This site asks a binder to handle two kinds of chemistry at once. Its strands display charged side chains, many of them positive, right beside aromatic and aliphatic ones, so a partner must cover greasy surface without stranding a charge. The target is a translation elongation factor IF5A C-terminal domain-containing protein from Brassiceae, and the binder is an 86-residue minibinder.

Target sequence: MTESSDAGASMASKIGNLRLASDIDINDHIDLSGKPCRVIDLYTKRGLCHLHTINILTGYFVRRIVPISTEFVIPDVSRDLYQLTGISYKDDSVTLLHHSGAYTRDDIFLPENENLRTMMVDGFNDDKRVIVGIVTSLGQDAVYAVDVYQTGSANDSDFVAKNVGF

Starting binder: MTAGQRAVQENQDLLGSLPPSSLRELKGQFKDRFRAATASGDEGIQQALMREAKAEAQRLKQRERNSDDDKPVEEEYPFSFLSDDQ

A model of the two together, with the target as the first chain:
Amino acid sequence: MTESSDAGASMASKIGNLRLASDIDINDHIDLSGKPCRVIDLYTKRGLCHLHTINILTGYFVRRIVPISTEFVIPDVSRDLYQLTGISYKDDSVTLLHHSGAYTRDDIFLPENENLRTMMVDGFNDDKRVIVGIVTSLGQDAVYAVDVYQTGSANDSDFVAKNVGF
Amino acid sequence: MTAGQRAVQENQDLLGSLPPSSLRELKGQFKDRFRAATASGDEGIQQALMREAKAEAQRLKQRERNSDDDKPVEEEYPFSFLSDDQ
């Protein structure tokens, strides 16, 4: 086994990935029963931590009340941006170009969230530039955000229909 | 994240801090008034109504925090429940 021993690194990772409920802040991510959730609000009353979160893969709000001594697993979360370059209605999937221009992918489904789905489909069909945010956590990928830009616009901040919630 | 995206996220997060019953209450208070304000085209009316709605949402959030009732706590509801533009 190497000095970076997988068994040793796995143990240290599990220990290092735990945080007490009392040490969680707004916008942190926690694993709630296999759901990677972003903390929206939290407060303590009567020794209980009240958590309001959003599942970043689905956009569902998840609420919990737990003792302040509760420990949470901190999931790895990464987000990246892509340009929408194709839609397959047969497969209910999309083709995406990484914002770097270096590669494409076609392994992402159109989101179930109607607002995100409609923005992607309508923006793409109207020949607008559609930028898609993909979040990866717990071995899963999902669309969490969609930005639509007017073709030929020099100002991208004021004319884009947005849905960012995850 | 753009300033516009950040504002949308902040509003969505405020609504996500409310239980579904409070969201229904808020929607019931403001849905028709937002529709009328939008039809008026008056930005001042729209801005004033938005400030009032945000203040009421904050009041409902504080009411939830001050409640002595600890209901069963594993609630999950869809993000689209927060859209009141329907």

All structures here are computed, and every effect on binding is a prediction rather than a measurement. Each round alters the working design, the best binder so far, and is judged against it.

Q: Binder S17, in helix 1, hydrogen-bonds through its backbone to target H52. Binder F79, in a loop, pairs backbones with target G59 and rests against target G59, F61 and F166. Tell me if S17->K/F79->T compromises binding.

A: Yes, predicted binding is severely compromised, and the pair is discarded. No reliable bound arrangement emerges. Losing the phenyl ring from a hydrophobic patch is a plausible cause, but the two substitutions cannot be separated.

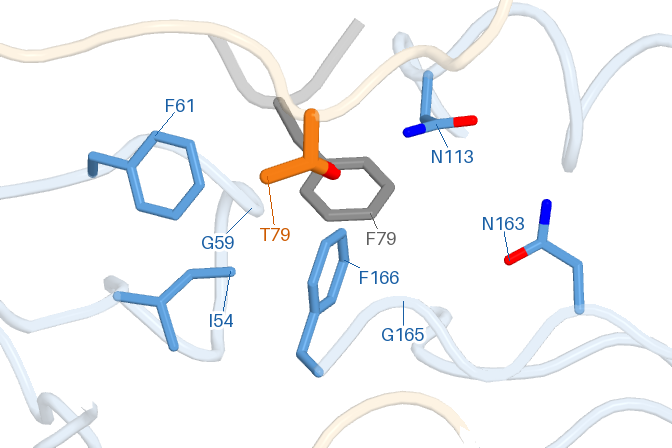
F79->T near target G59, F61 and F166, with the old side chain gray, the new one orange and target residues blue. The close-ups each come from a single predicted structure, whose polar contacts are dashed; the text goes by what most predictions agree on, which may be fewer bonds.

Q: E74, on the binder's strand, lies against target R64 and forms a salt bridge with it. Does E74->W leave binding unchanged?

A: No, modelled binding falls steeply, so E74 stays. The variant has no dependable placement, perhaps because tryptophan adds bulk while removing the charge that matches the arginine.

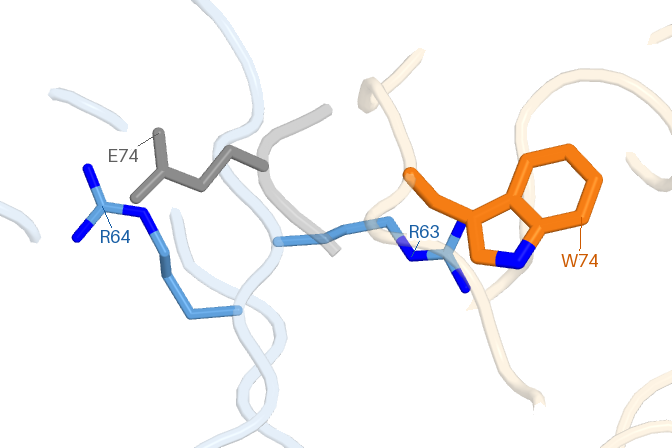
E74->W overlaid on the earlier design's pose, beside target R63 and R64.

Q: Binder D13, in helix 1, forms a salt bridge with target R38 and touches target I40. Rate D13->P for its effect on binding.

A: Very harmful, by prediction, and it is rejected. The complex becomes too uncertain to read. Proline removes the charge and lacks the backbone hydrogen a helix needs, and both may contribute.

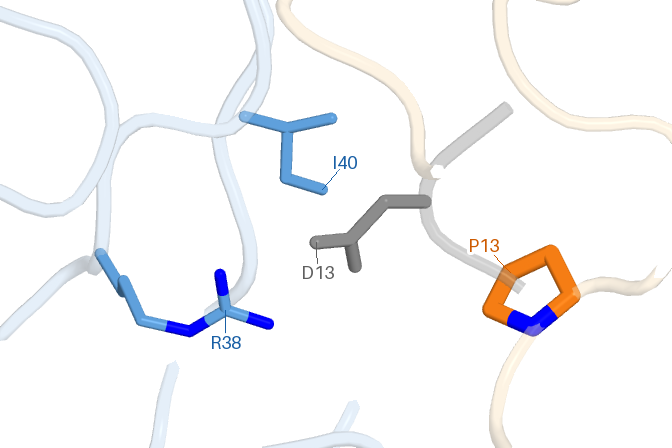
D13->P overlaid on the earlier design's pose, beside target R38 and I40.

Q: Binder R65, in helix 3, pairs its charge with target D41 and leans on target Y43. Does the binder hold the target better with R65->G?

A: No, it is expected to bind far worse, and R65 remains. No convincing complex appears. Glycine offers neither side-chain contact and may also loosen the helix.

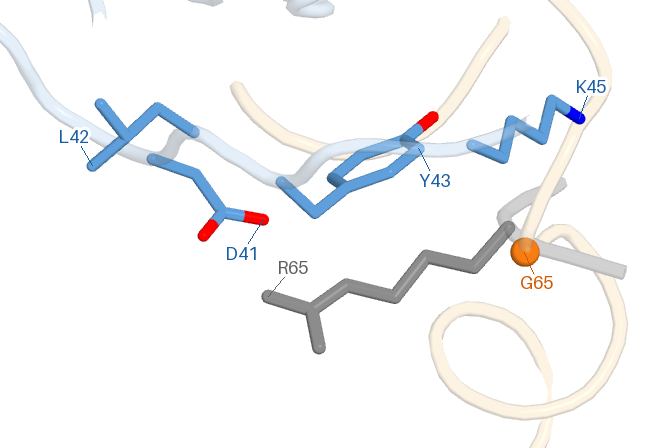
R65->G overlaid on the earlier design's pose, near target D41, Y43 and K45.

Q: Binder K61, also in helix 3, makes its own salt bridge to target D41. Tell me if K61->D compromises binding.

A: Yes, computed binding suffers badly, and the substitution is dropped. The binder's placement is uncertain, but a carboxylate facing target D41 would presumably turn attraction into repulsion.

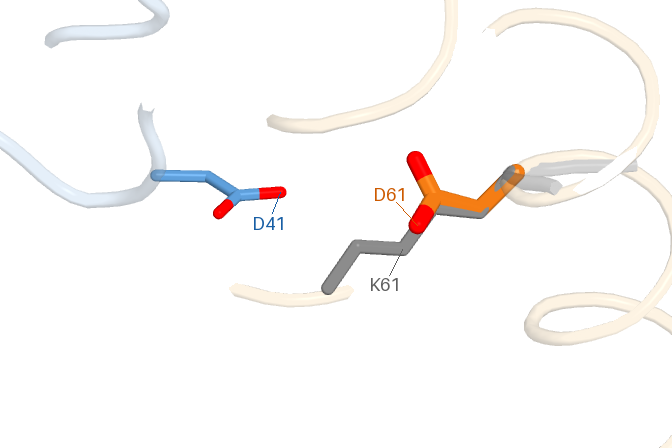
K61->D beside target D41.

Q: Y77, on the binder's strand, shares a backbone hydrogen bond with target F61 and also nestles against it. Does Y77->I leave binding unchanged?

A: Yes, predicted binding is about the same, and the working design keeps Y77. Isoleucine preserves both contacts, suggesting that a sizeable, strand-friendly hydrophobic side chain can stand in for the ring.

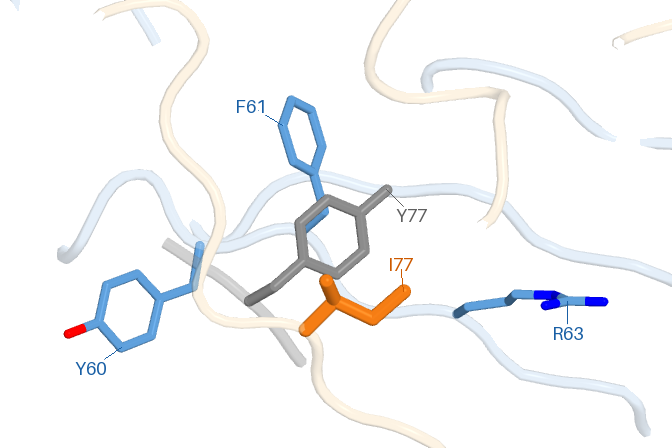
Y77->I near target Y60, F61 and R63.

Q: Binder K61 still has its salt bridge to target D41. Rate K61->Y for its effect on binding.

A: Beneficial, the prediction says, and Y61 joins the working design. The tyrosine hydrogen-bonds to target D41 and lies against it. Binder R65 loses its own bridge to that aspartate, but binder L15 now meets target F61, binder P19 meets target R63, and the backbone of binder G16 bonds to target H52. A neutral hydrogen-bond donor apparently suits the aspartate and may let helix 1 settle closer.

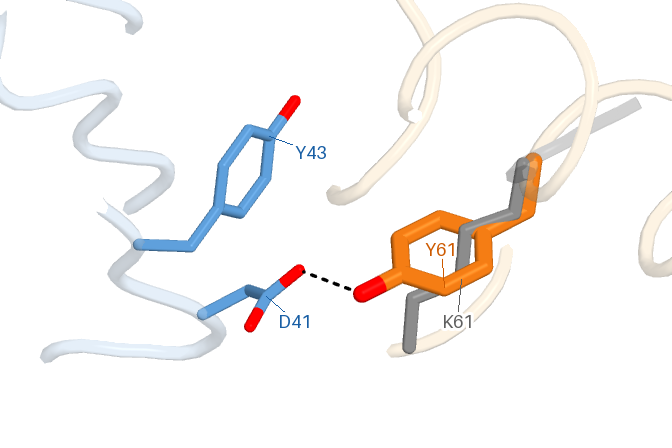
K61->Y beside target D41 and Y43.

Q: Binder R65 now only rests against target Y43. Does the binder hold the target better with R65->V?

A: No, far worse in the model, with no trustworthy bound arrangement, so R65 stays. The salt bridge is already absent and cannot explain this loss. Valine and glycine both lack arginine's reach and favor helices less, and either shortcoming could matter.

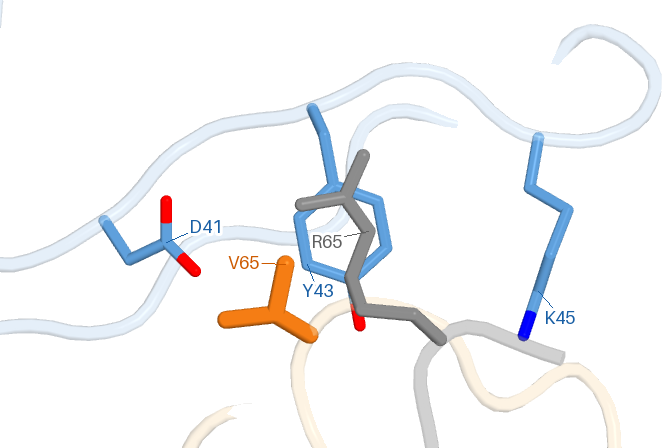
R65->V overlaid on the earlier design's pose, near target D41, Y43 and K45.

Q: Binder A7, in helix 1, has no lasting target contact. Binder E64, in helix 3, makes a salt bridge to target R63 and a backbone hydrogen bond to target K45. Tell me if A7->F/E64->Y compromises binding.

A: It doesn't; predicted binding strengthens greatly, and both are carried forward. Binder Y64 hydrogen-bonds to target H52 and R63 and sits against the histidine, while binder F7 finds no steady partner. Binder M1 reaches target M119, binder Q5 trades a bond to target D147 and contact with target N163 for target N115, and binder S17 loses its bond to target H52. The tyrosine's contacts look useful, but the phenylalanine could act indirectly, so the credit belongs to the pair.

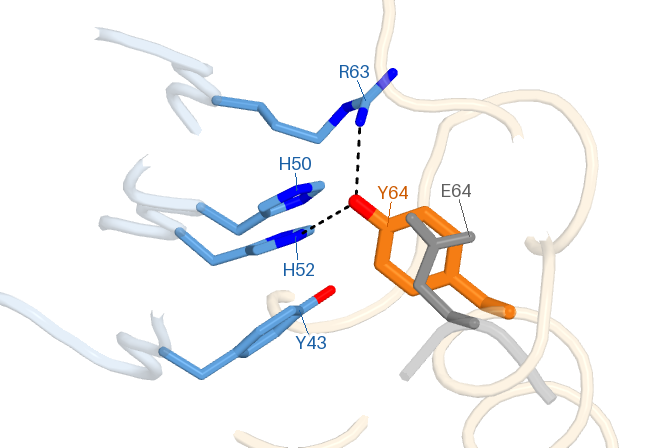
E64->Y among target Y43, H50, H52 and R63.

Q: Binder Y77 still bonds to the backbone of target F61 and presses against that residue, while binder S80, in the following loop, hydrogen-bonds to target E114. Does Y77->V/S80->A leave binding unchanged?

A: No, computed binding drops sharply, and neither is kept. Valine retains the backbone bond but loses the packing, and alanine makes no regular contact. Valine may be too short where isoleucine suffices, though the missing serine bond could equally be responsible.

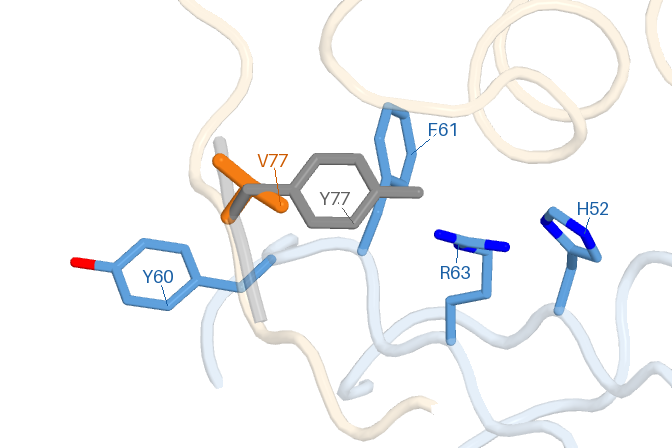
Y77->V near target Y60, F61 and R63.

Q: Binder Y64 engages target H52 and R63, and binder L82, in a loop, touches target E114. Rate Y64->E/L82->D for its effect on binding.

A: Neutral, most likely: predicted binding hardly moves, and the working design stands. Binder E64 recovers its bridge to target R63 and backbone bond to target K45, while binder D82 has no persistent contact. This cautions against crediting tyrosine alone for the earlier gain, although the two present substitutions might offset each other.

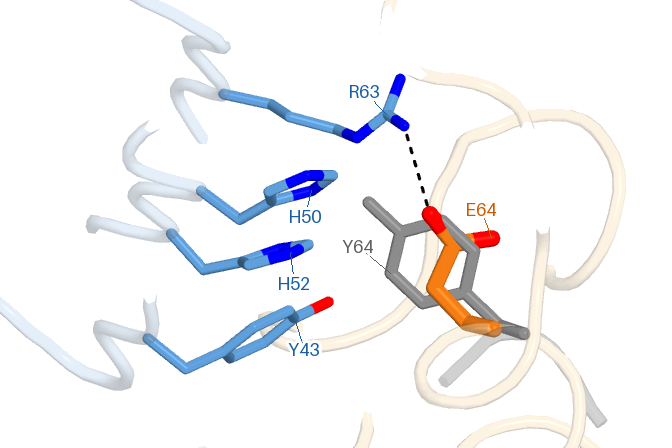
Y64->E among target Y43, H50, H52 and R63.

Q: Binder D13 continues to pair with target R38 and touch target I40. Does the binder hold the target better with D13->T?

A: No, modelled binding is worse, so D13 stays. Threonine only grazes target I40 and makes no salt bridge. A new hydrogen bond from binder Y64 to target Y43 apparently cannot repay the lost charge pairing.

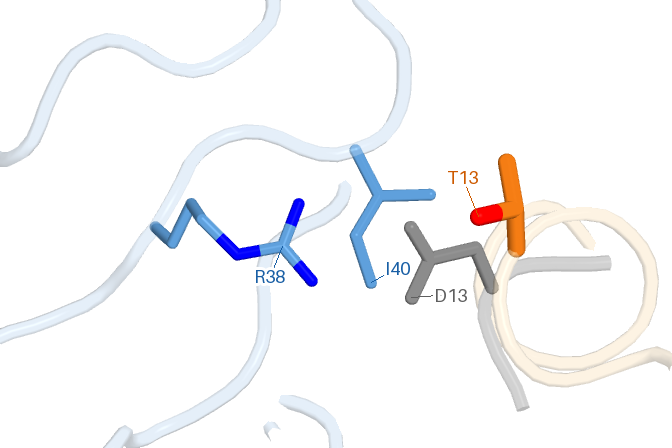
D13->T beside target R38 and I40.

Q: Binder Q12, in helix 1, contacts target I54 and hydrogen-bonds to the backbone of target G165. Tell me if Q12->I compromises binding.

A: No, predicted binding is intact but no better, so Q12 remains. Isoleucine tucks against target I54, F61 and F166. Binder Q9 gains contact with target M119 and a bond to the backbone of target V146, and binder D70 settles against target R46. These gains may roughly balance the lost hydrogen bond.

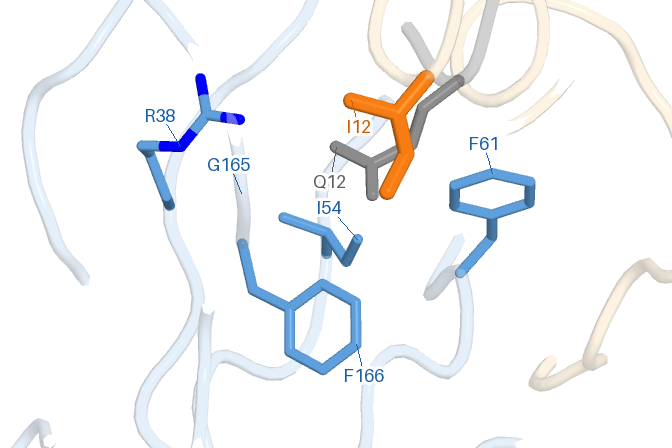
Q12->I near target I54, F61, G165 and F166.

Q: Binder P78, in the loop just past the strand, lies against target Y60. Does P78->G leave binding unchanged?

A: No, computed binding goes up, and G78 enters the working design. Glycine only brushes target Y60, while binder M1 gains contact with target N115. The contacts do not readily explain the improvement; a freer backbone might help neighboring residues fit.

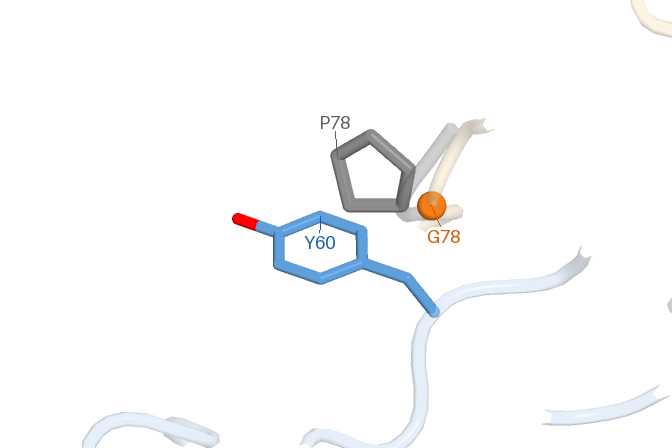
P78->G beside target Y60.

Q: Binder N66, in helix 3, makes only glancing contact with target K45. Rate N66->D for its effect on binding.

A: Neutral, as far as the prediction goes, and it is not adopted. Aspartate likewise only skims the lysine, probably too loosely for the opposite charges to help.

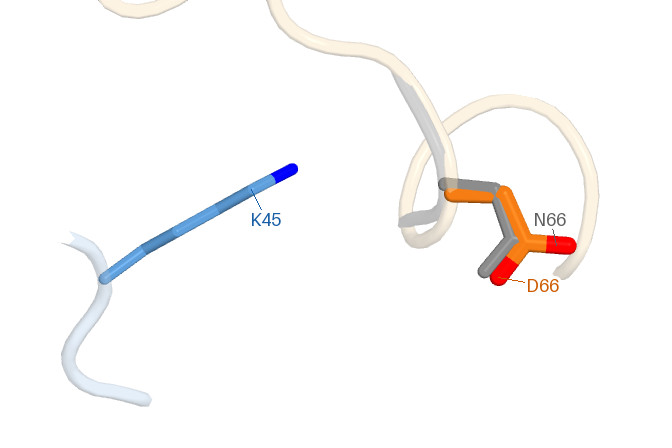
N66->D beside target K45.

Q: Binder D13 has both a charged partner, target R38, and a hydrophobic neighbor, target I40. Does the binder hold the target better with D13->L?

A: No, it is expected to bind worse, and D13 is retained. Leucine keeps contact with target I40 but gives up the salt bridge. Binder Q12 swaps its bond to target G165 for contact with target F166, and binder S17 meets target D41. Together with threonine and proline, this points to the negative charge as what matters here.

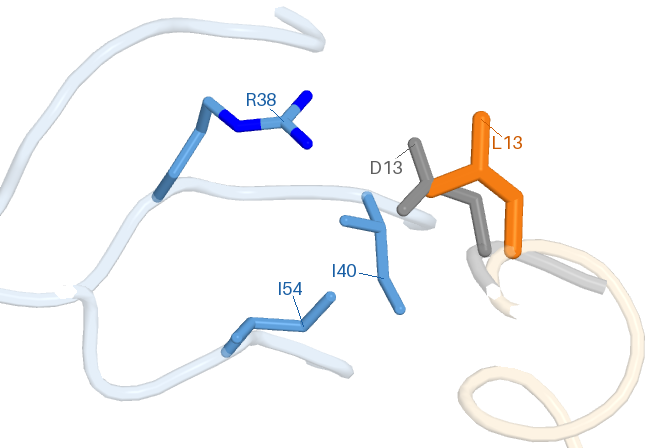
D13->L near target R38, I40 and I54.

The best design overall carries A7->F/K61->Y/E64->Y/P78->G. It is predicted to bind far better than the start, with a confidently modelled interface.

Final binder: MTAGQRFVQENQDLLGSLPPSSLRELKGQFKDRFRAATASGDEGIQQALMREAKAEAQRLYQRYRNSDDDKPVEEEYGFSFLSDDQ

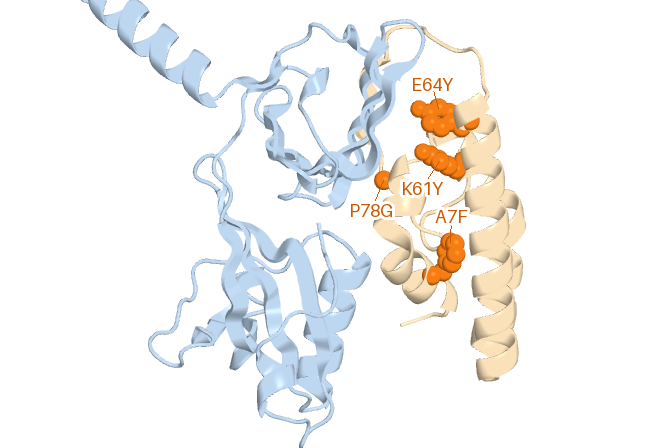
The whole final complex, with the target pale blue, the binder pale orange and side chains that differ from the start as orange spheres.

The predictions favor a binder that meets this target's positive charges with well-placed acids, notably binder D13 at target R38 and binder E74 at target R64. Binder D68, D70, E75 and E76 add further modelled salt bridges, though their importance is untested. The binder's strand pairs its backbone with target F61, R63 and I65, and tyrosine or isoleucine at binder position 77 covers target F61. Just beyond, glycine is favored over proline at position 78.

In binder helix 3, the predictions prefer tyrosine at 61, facing target D41, and arginine at 65, against target Y43. Binder F7 and Y64 are favored as a pair, although glutamate at 64 may also serve. Binder position 12 accepts glutamine or isoleucine, and 66 accepts asparagine or aspartate.

On the same computed evidence, avoid an acid at binder position 61, glycine or valine at 65, and uncharged replacements at 13 or 74, especially proline at the former and tryptophan at the latter. Be wary too of S17->K/F79->T and Y77->V/S80->A, each of which shrinks a side chain lying against target F61, although neither predicted loss can be assigned to a single substitution.